# Side-chain replacements in a minibinder against a Streptomyces STAS domain protein

Target, a STAS domain-containing protein from an unclassified Streptomyces: MANGWTVVEANEEVDMAFAPLVQAAVVRRLAEGQRHFVLDLCGTRFLDSMGLGMIVAITKHIKTGHGSLRIACADKWLLRVFSLGGLRHVYSFHDSVEQAIAQSPGTSTWPVRSATGHS

Starting design, a 94-residue minibinder: NKEVRRDFIQEISEFFLKQLRKAKSAEELIKMFNLTEEERKEKVKKLRKEFKKEREEEEEIEISEEEADRIFTEYVSEHLEKHPGFAEDWFELQ

A model of the two together, with the target as the first chain:
Amino acid sequence: MANGWTVVEANEEVDMAFAPLVQAAVVRRLAEGQRHFVLDLCGTRFLDSMGLGMIVAITKHIKTGHGSLRIACADKWLLRVFSLGGLRHVYSFHDSVEQAIAQSPGTSTWPVRSATGHS
Amino acid sequence: NKEVRRDFIQEISEFFLKQLRKAKSAEELIKMFNLTEEERKEKVKKLRKEFKKEREEEEEIEISEEEADRIFTEYVSEHLEKHPGFAEDWFELQ
Repeated sequence: MANGWTVVEANEEVDMAFAPLVQAAVVRRLAEGQRHFVLDLCGTRFLDSMGLGMIVAITKHIKTGHGSLRIACADKWLLRVFSLGGLRHVYSFHDSVEQAIAQSPGTSTWPVRSATGHS
Repeated sequence: NKEVRRDFIQEISEFFLKQLRKAKSAEELIKMFNLTEEERKEKVKKLRKEFKKEREEEEEIEISEEEADRIFTEYVSEHLEKHPGFAEDWFELQ
């Protein structure tokens, strides 16, 4: 753990072969009491809709556990995949793991992205 | 070639995400991909044509009709048959 965050490093390619392993790791960490995750995509060069499916599944598990998820990713090609999938606004994106963990999670939960989030 | 295969998978992925954005429910998305053999081959033919068009600078990049069809079939199977919860979870996040 780093500054209260559990950092999960993704593979170079995030596709159907990788998804079950990462999902199992997150579920295991949730069972151990961890709640605040950073998905590290900084070394990732390929992301497809199956990889997005894994991220959505992880999101559901973390939300059910009342945790939070941040994504470390600065690659505009990968961010485009999130945009195409309609997920660019669902997560807090950070240029690096260092930036993602800079502030401890405290009691943080899921980020709010709507206009009503002003209140 | 692995790079060509990966690039074509990326085309299929974009096509899938566009359909996901168009669908009004997980059931509708699944129905969009419940294709007869003839319908599937026609969609694959279109994707293969678009793939070649986008790579006109690299005329040596080719994927056969048979390989494109196999990749598409495997991709749809993995996405909608083996991991059917994705669409439902995605719609819940919206």

The site is largely helical and nonpolar, with charged residues at its edges. Binder helix 1 runs from target Glu13 and Phe46 to Leu84, and helix 4 and the following loop cover target Ser49 and Met50. Helix 5 meets target Val56, Lys60 and the turn from Gly85 to Leu87.

All structures and binding outcomes described here come from computation rather than experiment. Each variant is made from, and compared with, the working design, meaning the best one so far.

## The central surface and its flanks

Variant R21G, Y75F, H83F is predicted to behave about like the starting design, which remains the working design. Binder Phe83 extends beyond target Met50, the histidine's partner, to Gly53, Met54 and Ala57. Meanwhile, Phe75 cannot hydrogen-bond to target Ser49, and Gly21 gives up the arginine's bonds to the backbone of target Ser83 and Leu84. Gains and losses may cancel.

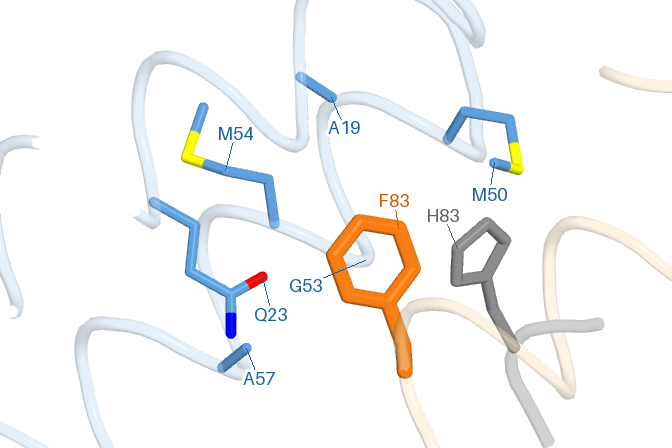
H83F is shown with target Met50, Gly53, Met54 and Ala57, the old side chain in gray, the new in orange and target residues in blue. Dashes in these pictures mark polar contacts in a single prediction; the description keeps to bonds found in a majority of the models.

With L17N, D89E and L93Y, the binder is expected to bind far more weakly. No reliable complex emerges, so new contacts cannot be read. Binder Leu17 had rested against target Leu52 and Leu84, Leu93 against Val56 and Thr59, and Asp89 had paired with Lys60. Polar asparagine and bulky tyrosine may suit the leucine sites poorly.

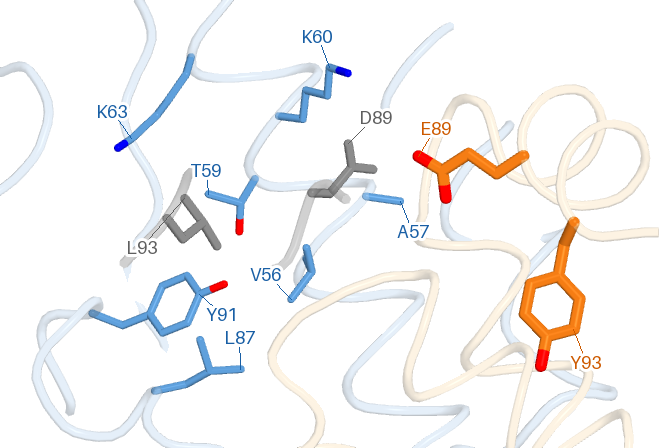
L93Y and D89E are laid onto the earlier design's pose, near target Val56, Thr59 and Lys60.

Q10R, K82H and H83F leave the predicted hold on the target tighter. Binder Arg10 keeps the glutamine's contact with target Phe46, and His82 reaches target Pro20, whereas the lysine had no consistent partner. Phe83 spreads from target Met50 to Ala19, Gln23, Gly53, Met54 and Ala57. Broader nonpolar coverage, this time with binder Tyr75 and Arg21 retained, plausibly helps. All three replacements enter the working design.

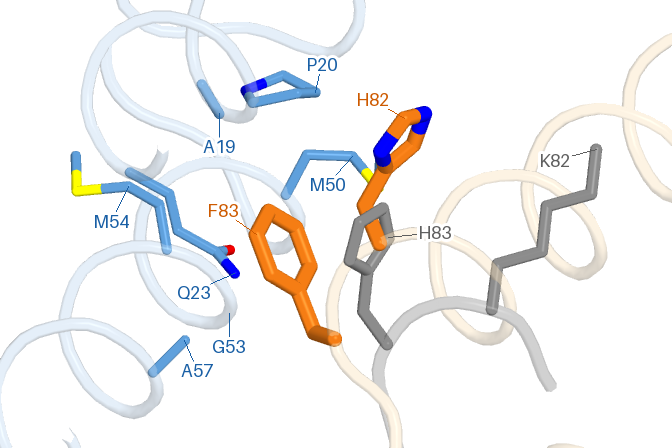
H83F and K82H are shown near target Pro20, Gln23, Met50 and Met54, with the old binder laid onto the new pose.

Variant L17M, Y75T, H82F behaves in the model as a severely compromised binder. Binder Met17 adds target Leu52, Val81 and Gly85 to its partners, and Phe82 trades target Pro20 for Met16 and Met50. Thr75, however, loses the tyrosine's hydrogen bonds and packing at target Ser49 and Met50, a loss that may outweigh the additions.

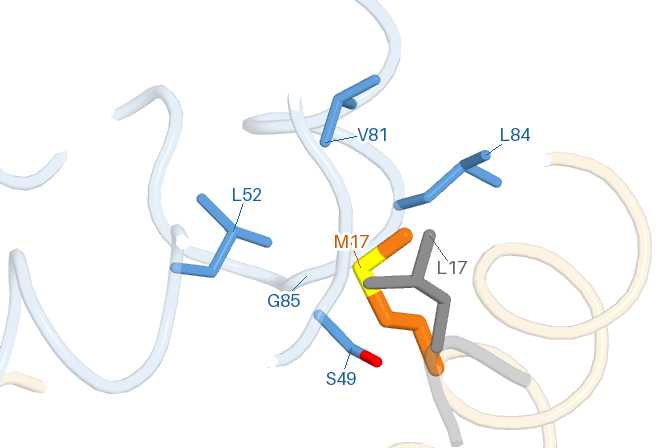
L17M is shown among target Ser49, Leu52, Val81, Leu84 and Gly85.

## Helix 5 and the surrounding contacts

The binder carrying E74R, E78A and L93E is predicted to bind much more weakly than the working design. Binder Glu93 forms a salt bridge with target Lys63 but abandons Val56 and Thr59, placing a charge against Leu87 and Val90. Ala78 shifts from target Met16 to Met50, and Arg74 loses a marginal contact with Met16. The salt bridge may not repay the cost of putting a carboxylate on a nonpolar surface.

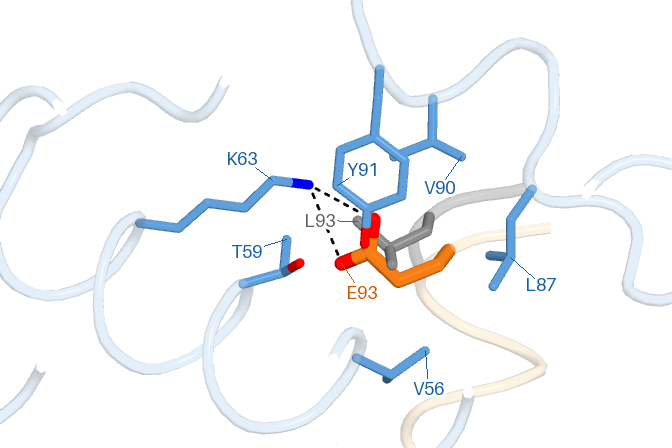
L93E is shown with target Val56, Thr59, Lys63, Leu87 and Val90.

R21M, W90Q and Q94S leave the modelled hold far looser, with no dependable placement of the binder. The original binder residues each bond to the target backbone: Arg21 at Ser83, Trp90 at Gly85 and Gln94 at Gly86. Trp90 also covers target Leu87. Disturbing these together probably unsettles this end of the interface.

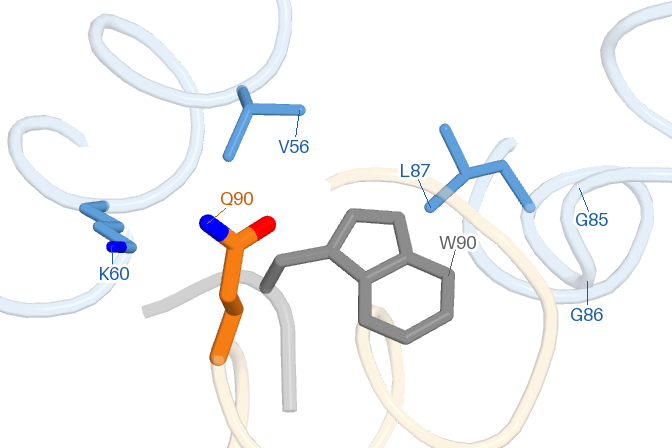
W90Q is shown beside target Gly85, Gly86 and Leu87.

Variant F16A, D89S, E92L is computed to be a much poorer binder. Binder Leu92 cannot keep the glutamate's salt bridge to target Lys60, and Ser89 only grazes that lysine, which thus loses both acidic neighbors. Position 16 hardly meets the target as either residue, so any cost there may arise within the binder's fold.

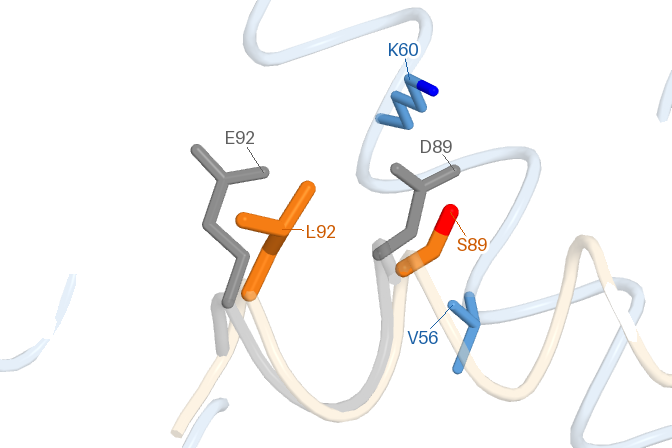
D89S and E92L are shown near target Val56 and Lys60.

With H82F, F83Y and W90Y, predicted binding is weaker. Binder Phe82 expands from target Pro20 onto Ala19, Gln23, Met50 and Met54, which Phe83 had covered, while Tyr83 sits over Gly53, Val56 and Ala57. Tyr90 preserves the tryptophan's contacts, including the bond to target Gly85. The rings mostly redistribute the same surface, and the contacts do not clearly explain the decline.

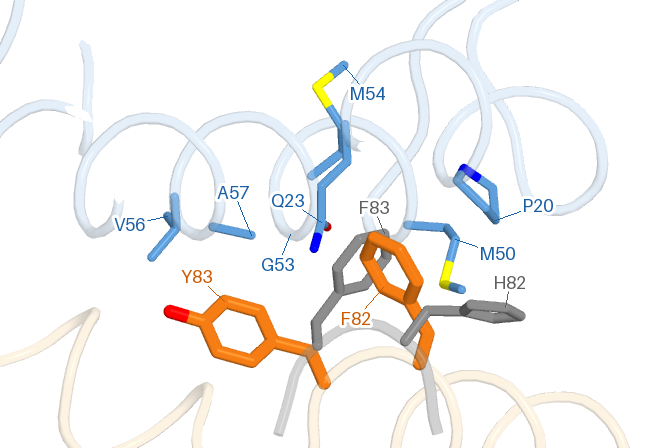
F83Y and H82F are shown with target Pro20, Gln23, Met50, Met54 and Ala57.

## The surface around target Met16 and Ser49

R6S, I9L and Y75F greatly loosen the predicted hold. Binder Ser6 loses the arginine's salt bridge to target Glu13, and Leu9 loses a faint contact with Asp48. Phe75 forfeits the hydrogen bonds to target Ser49 and Met50 and merely brushes Ser49. Since Y75F was tolerated in the first variant, its cost may depend on the accompanying replacements.

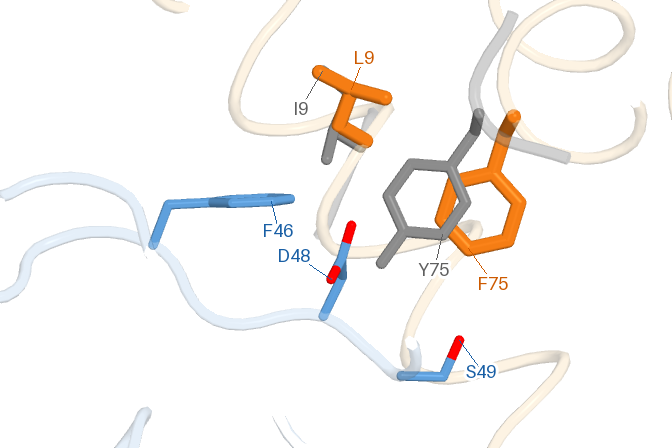
Y75F and I9L are shown near target Phe46, Asp48 and Ser49, with the old binder laid onto the new pose.

Variant R5I, Y75P, E78D behaves as a badly compromised binder in the prediction. Binder Asp78 still meets target Met16, and Ile5 gives up only a slight contact with it. Pro75 loses all the tyrosine's interactions with target Ser49 and Met50. Lacking a backbone NH, proline may also distort helix 4.

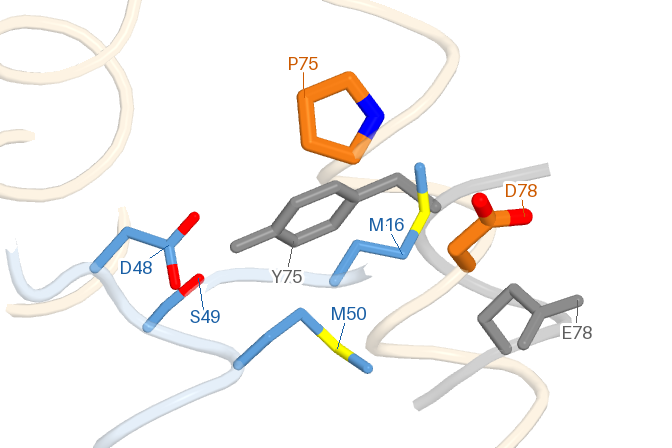
Y75P and E78D are shown with target Met16, Ser49 and Met50.

The binder with R10S, R21I and H82W is expected to bind far more weakly. Binder Ser10 scarcely reaches target Phe46, and Ile21 cannot bond to target Ser83 as the arginine does. Trp82 leaves target Pro20 for Met16, Met50 and Gly53, while binder Phe83 loses the latter two. The larger ring may be displacing its neighbor.

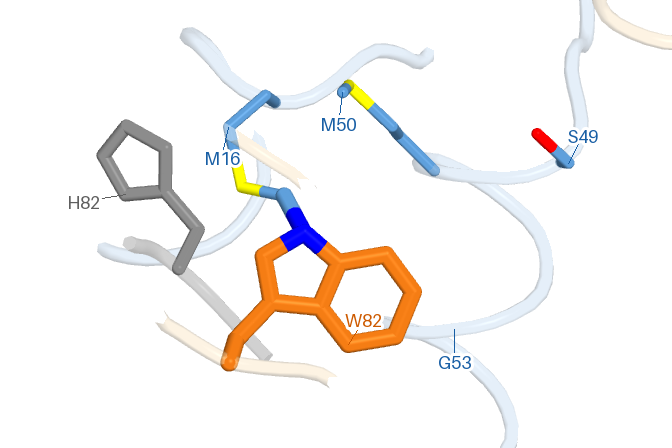
H82W is shown with target Met16, Met50 and Gly53, with the old binder laid onto the new pose.

## The target helix bearing Gly53

R21K, E74L and F86H leave the computed hold much looser, and the binder shifts on the target. Binder His86 keeps target Gly53 but loses Val56, suggesting that a smaller, more polar ring covers this patch less well. Lys21 retains the arginine's charge without its bond to target Ser83, and Leu74 no longer brushes target Met16.

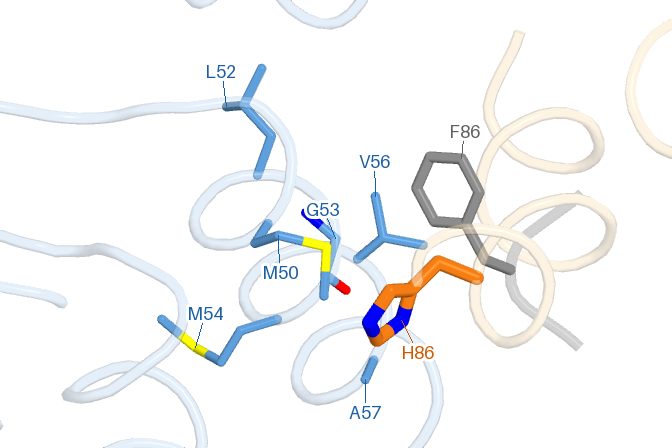
F86H is shown near target Gly53 and Val56.

Variant E78A, F83P, D89G is predicted to be a poorer binder. Binder Pro83 only skims target Met50, vacating the broad patch the phenylalanine covers. Ala78 loses target Met16, and Gly89 makes little contact with Lys60. The reduced coverage probably accounts for the decline.

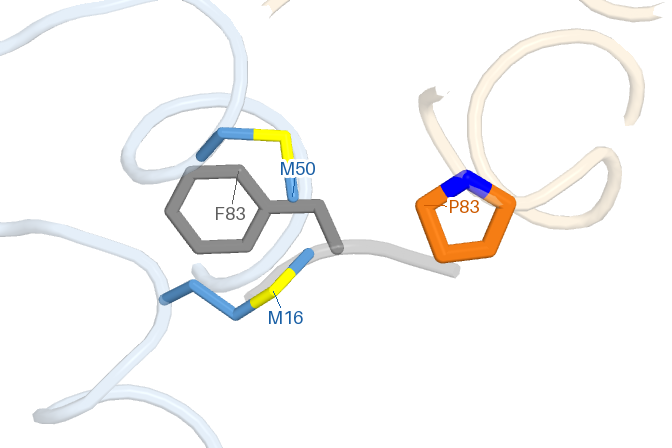
F83P is shown with target Met16 and Met50, with the old binder laid onto the new pose.

## The turn at target Gly85 and the central helices

With R10V, E78M and Q94W, the binder is modelled to bind more weakly. Binder Val10 keeps target Phe46 and adds Trp77, while Met78 keeps Met16 and adds Met50. Trp94 bonds to the backbone of target Gly85 as well as Gly86. These gains do not explain the result, although binder Leu20 and His82 do lose target Gly85 and Pro20, respectively.

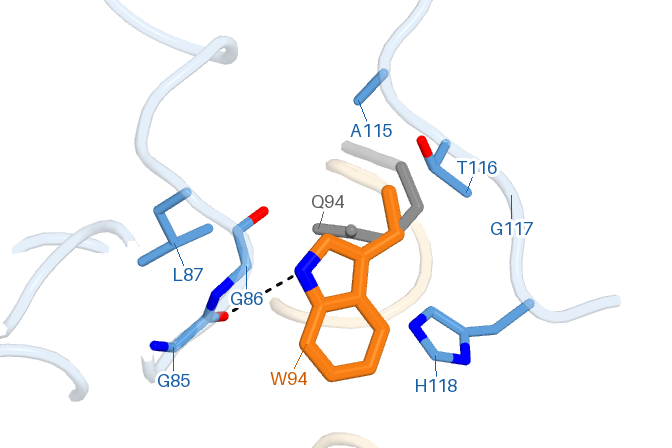
Q94W is shown beside target Gly85, Gly86 and Leu87.

Y75F, L93K and Q94R make the predicted hold far looser, and no credible arrangement of the complex results. The replacements remove the hydroxyl of binder Tyr75, the leucine facing target Val56, Thr59 and Val90, and the glutamine bonded to target Gly86. The added positive charges may also be unwelcome near target Lys60 and Lys63.

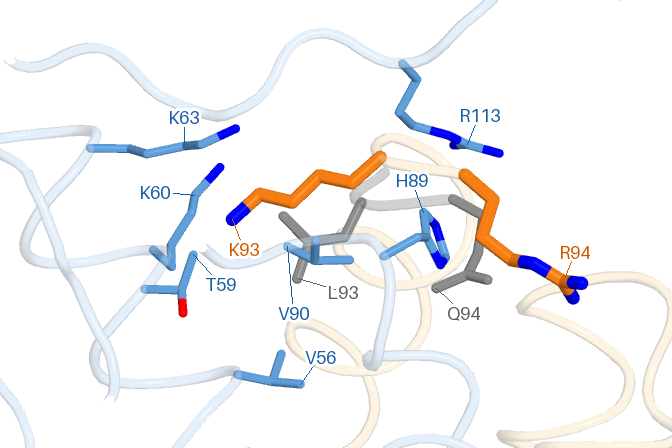
L93K and Q94R are laid onto the earlier design's pose, near target Val56, Lys60, Lys63 and Val90.

Variant L20V, Y75E, Q94M behaves in the model as a compromised binder. Binder Glu75 still hydrogen-bonds to target Ser49, but loses Met50 and lies near Asp48, where like charges should repel. The shorter Val20 falls away from target Gly85, and Met94 exchanges the bond to target Gly86 for nonpolar contact with Gly86 and Leu87.

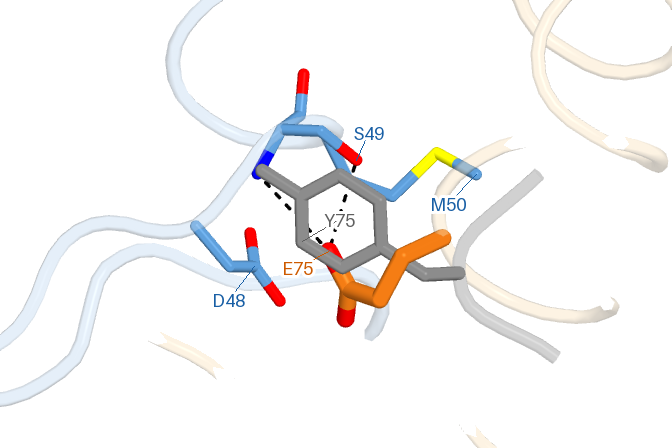
Y75E is shown with target Asp48, Ser49 and Met50, with the old binder laid onto the new pose.

The binder carrying L20I, R21G and H79F is predicted to bind more strongly, and becomes the working design. Binder Phe79 extends from target Met50 to Ser49 and Gly53, where the absence of a side chain lets a flat ring approach closely. Ile20 retains target Gly85, and Gly21 again gives up the bond to Ser83. Elsewhere, binder Arg10 gains a salt bridge to target Glu13, and binder Ser13 a hydrogen bond to Ser49. Phe79 is a plausible contributor, but no variant isolates it.

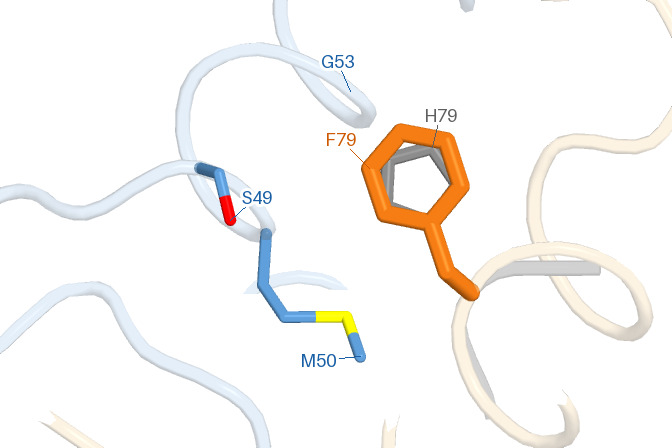
H79F is shown against target Ser49, Met50 and Gly53.

## The complete interface

The best design overall carries Q10R, L20I, R21G, H79F, K82H and H83F. Its interface is modelled with confidence, and its predicted binding is far stronger than that of the starting design.

Final sequence: NKEVRRDFIREISEFFLKQIGKAKSAEELIKMFNLTEEERKEKVKKLRKEFKKEREEEEEIEISEEEADRIFTEYVSEFLEHFPGFAEDWFELQ

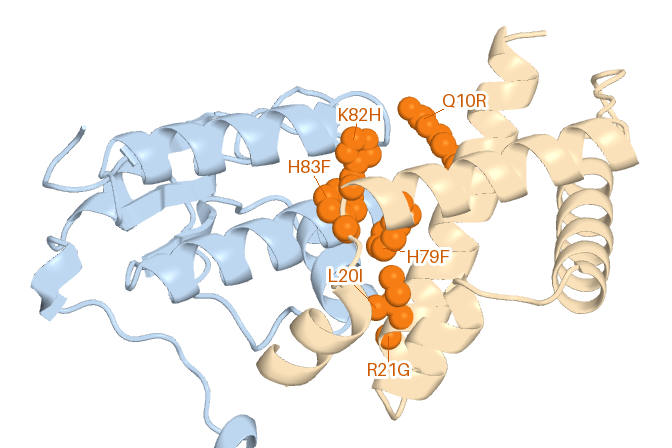
The final complex is shown with the target in pale blue, the binder in pale orange and side chains that differ from the start as orange spheres.

Because every variant combines replacements, preferences at single positions are inferences. The predictions favor aromatic coverage of the target surface from Met50 to Ala57, supplied by phenylalanines at binder positions 79, 83 and 86. Beside them, binder Tyr75 pairs a ring against target Met50 with a hydrogen bond to Ser49, and His82 meets target Pro20. Aliphatic side chains at binder positions 17, 20 and 93 suit target Leu84, Gly85 and Val56, respectively.

Around this core, the predictions favor binder Arg10 near target Glu13 and Phe46, binder Ser13 bonded to Ser49, and acidic residues at 89 and 92 facing target Lys60. Binder Trp90 and Gln94 supply hydrogen bonds to the target backbone at Gly85 and Gly86, whereas the bond from Arg21 appears dispensable.

The changes to avoid, on these predictions, are charge at binder position 93, a small or acidic residue at 75, proline at 75 or 83, and larger rings at 82 that compete with Phe83. Added contacts seem to offer little when they come at the expense of these central interactions.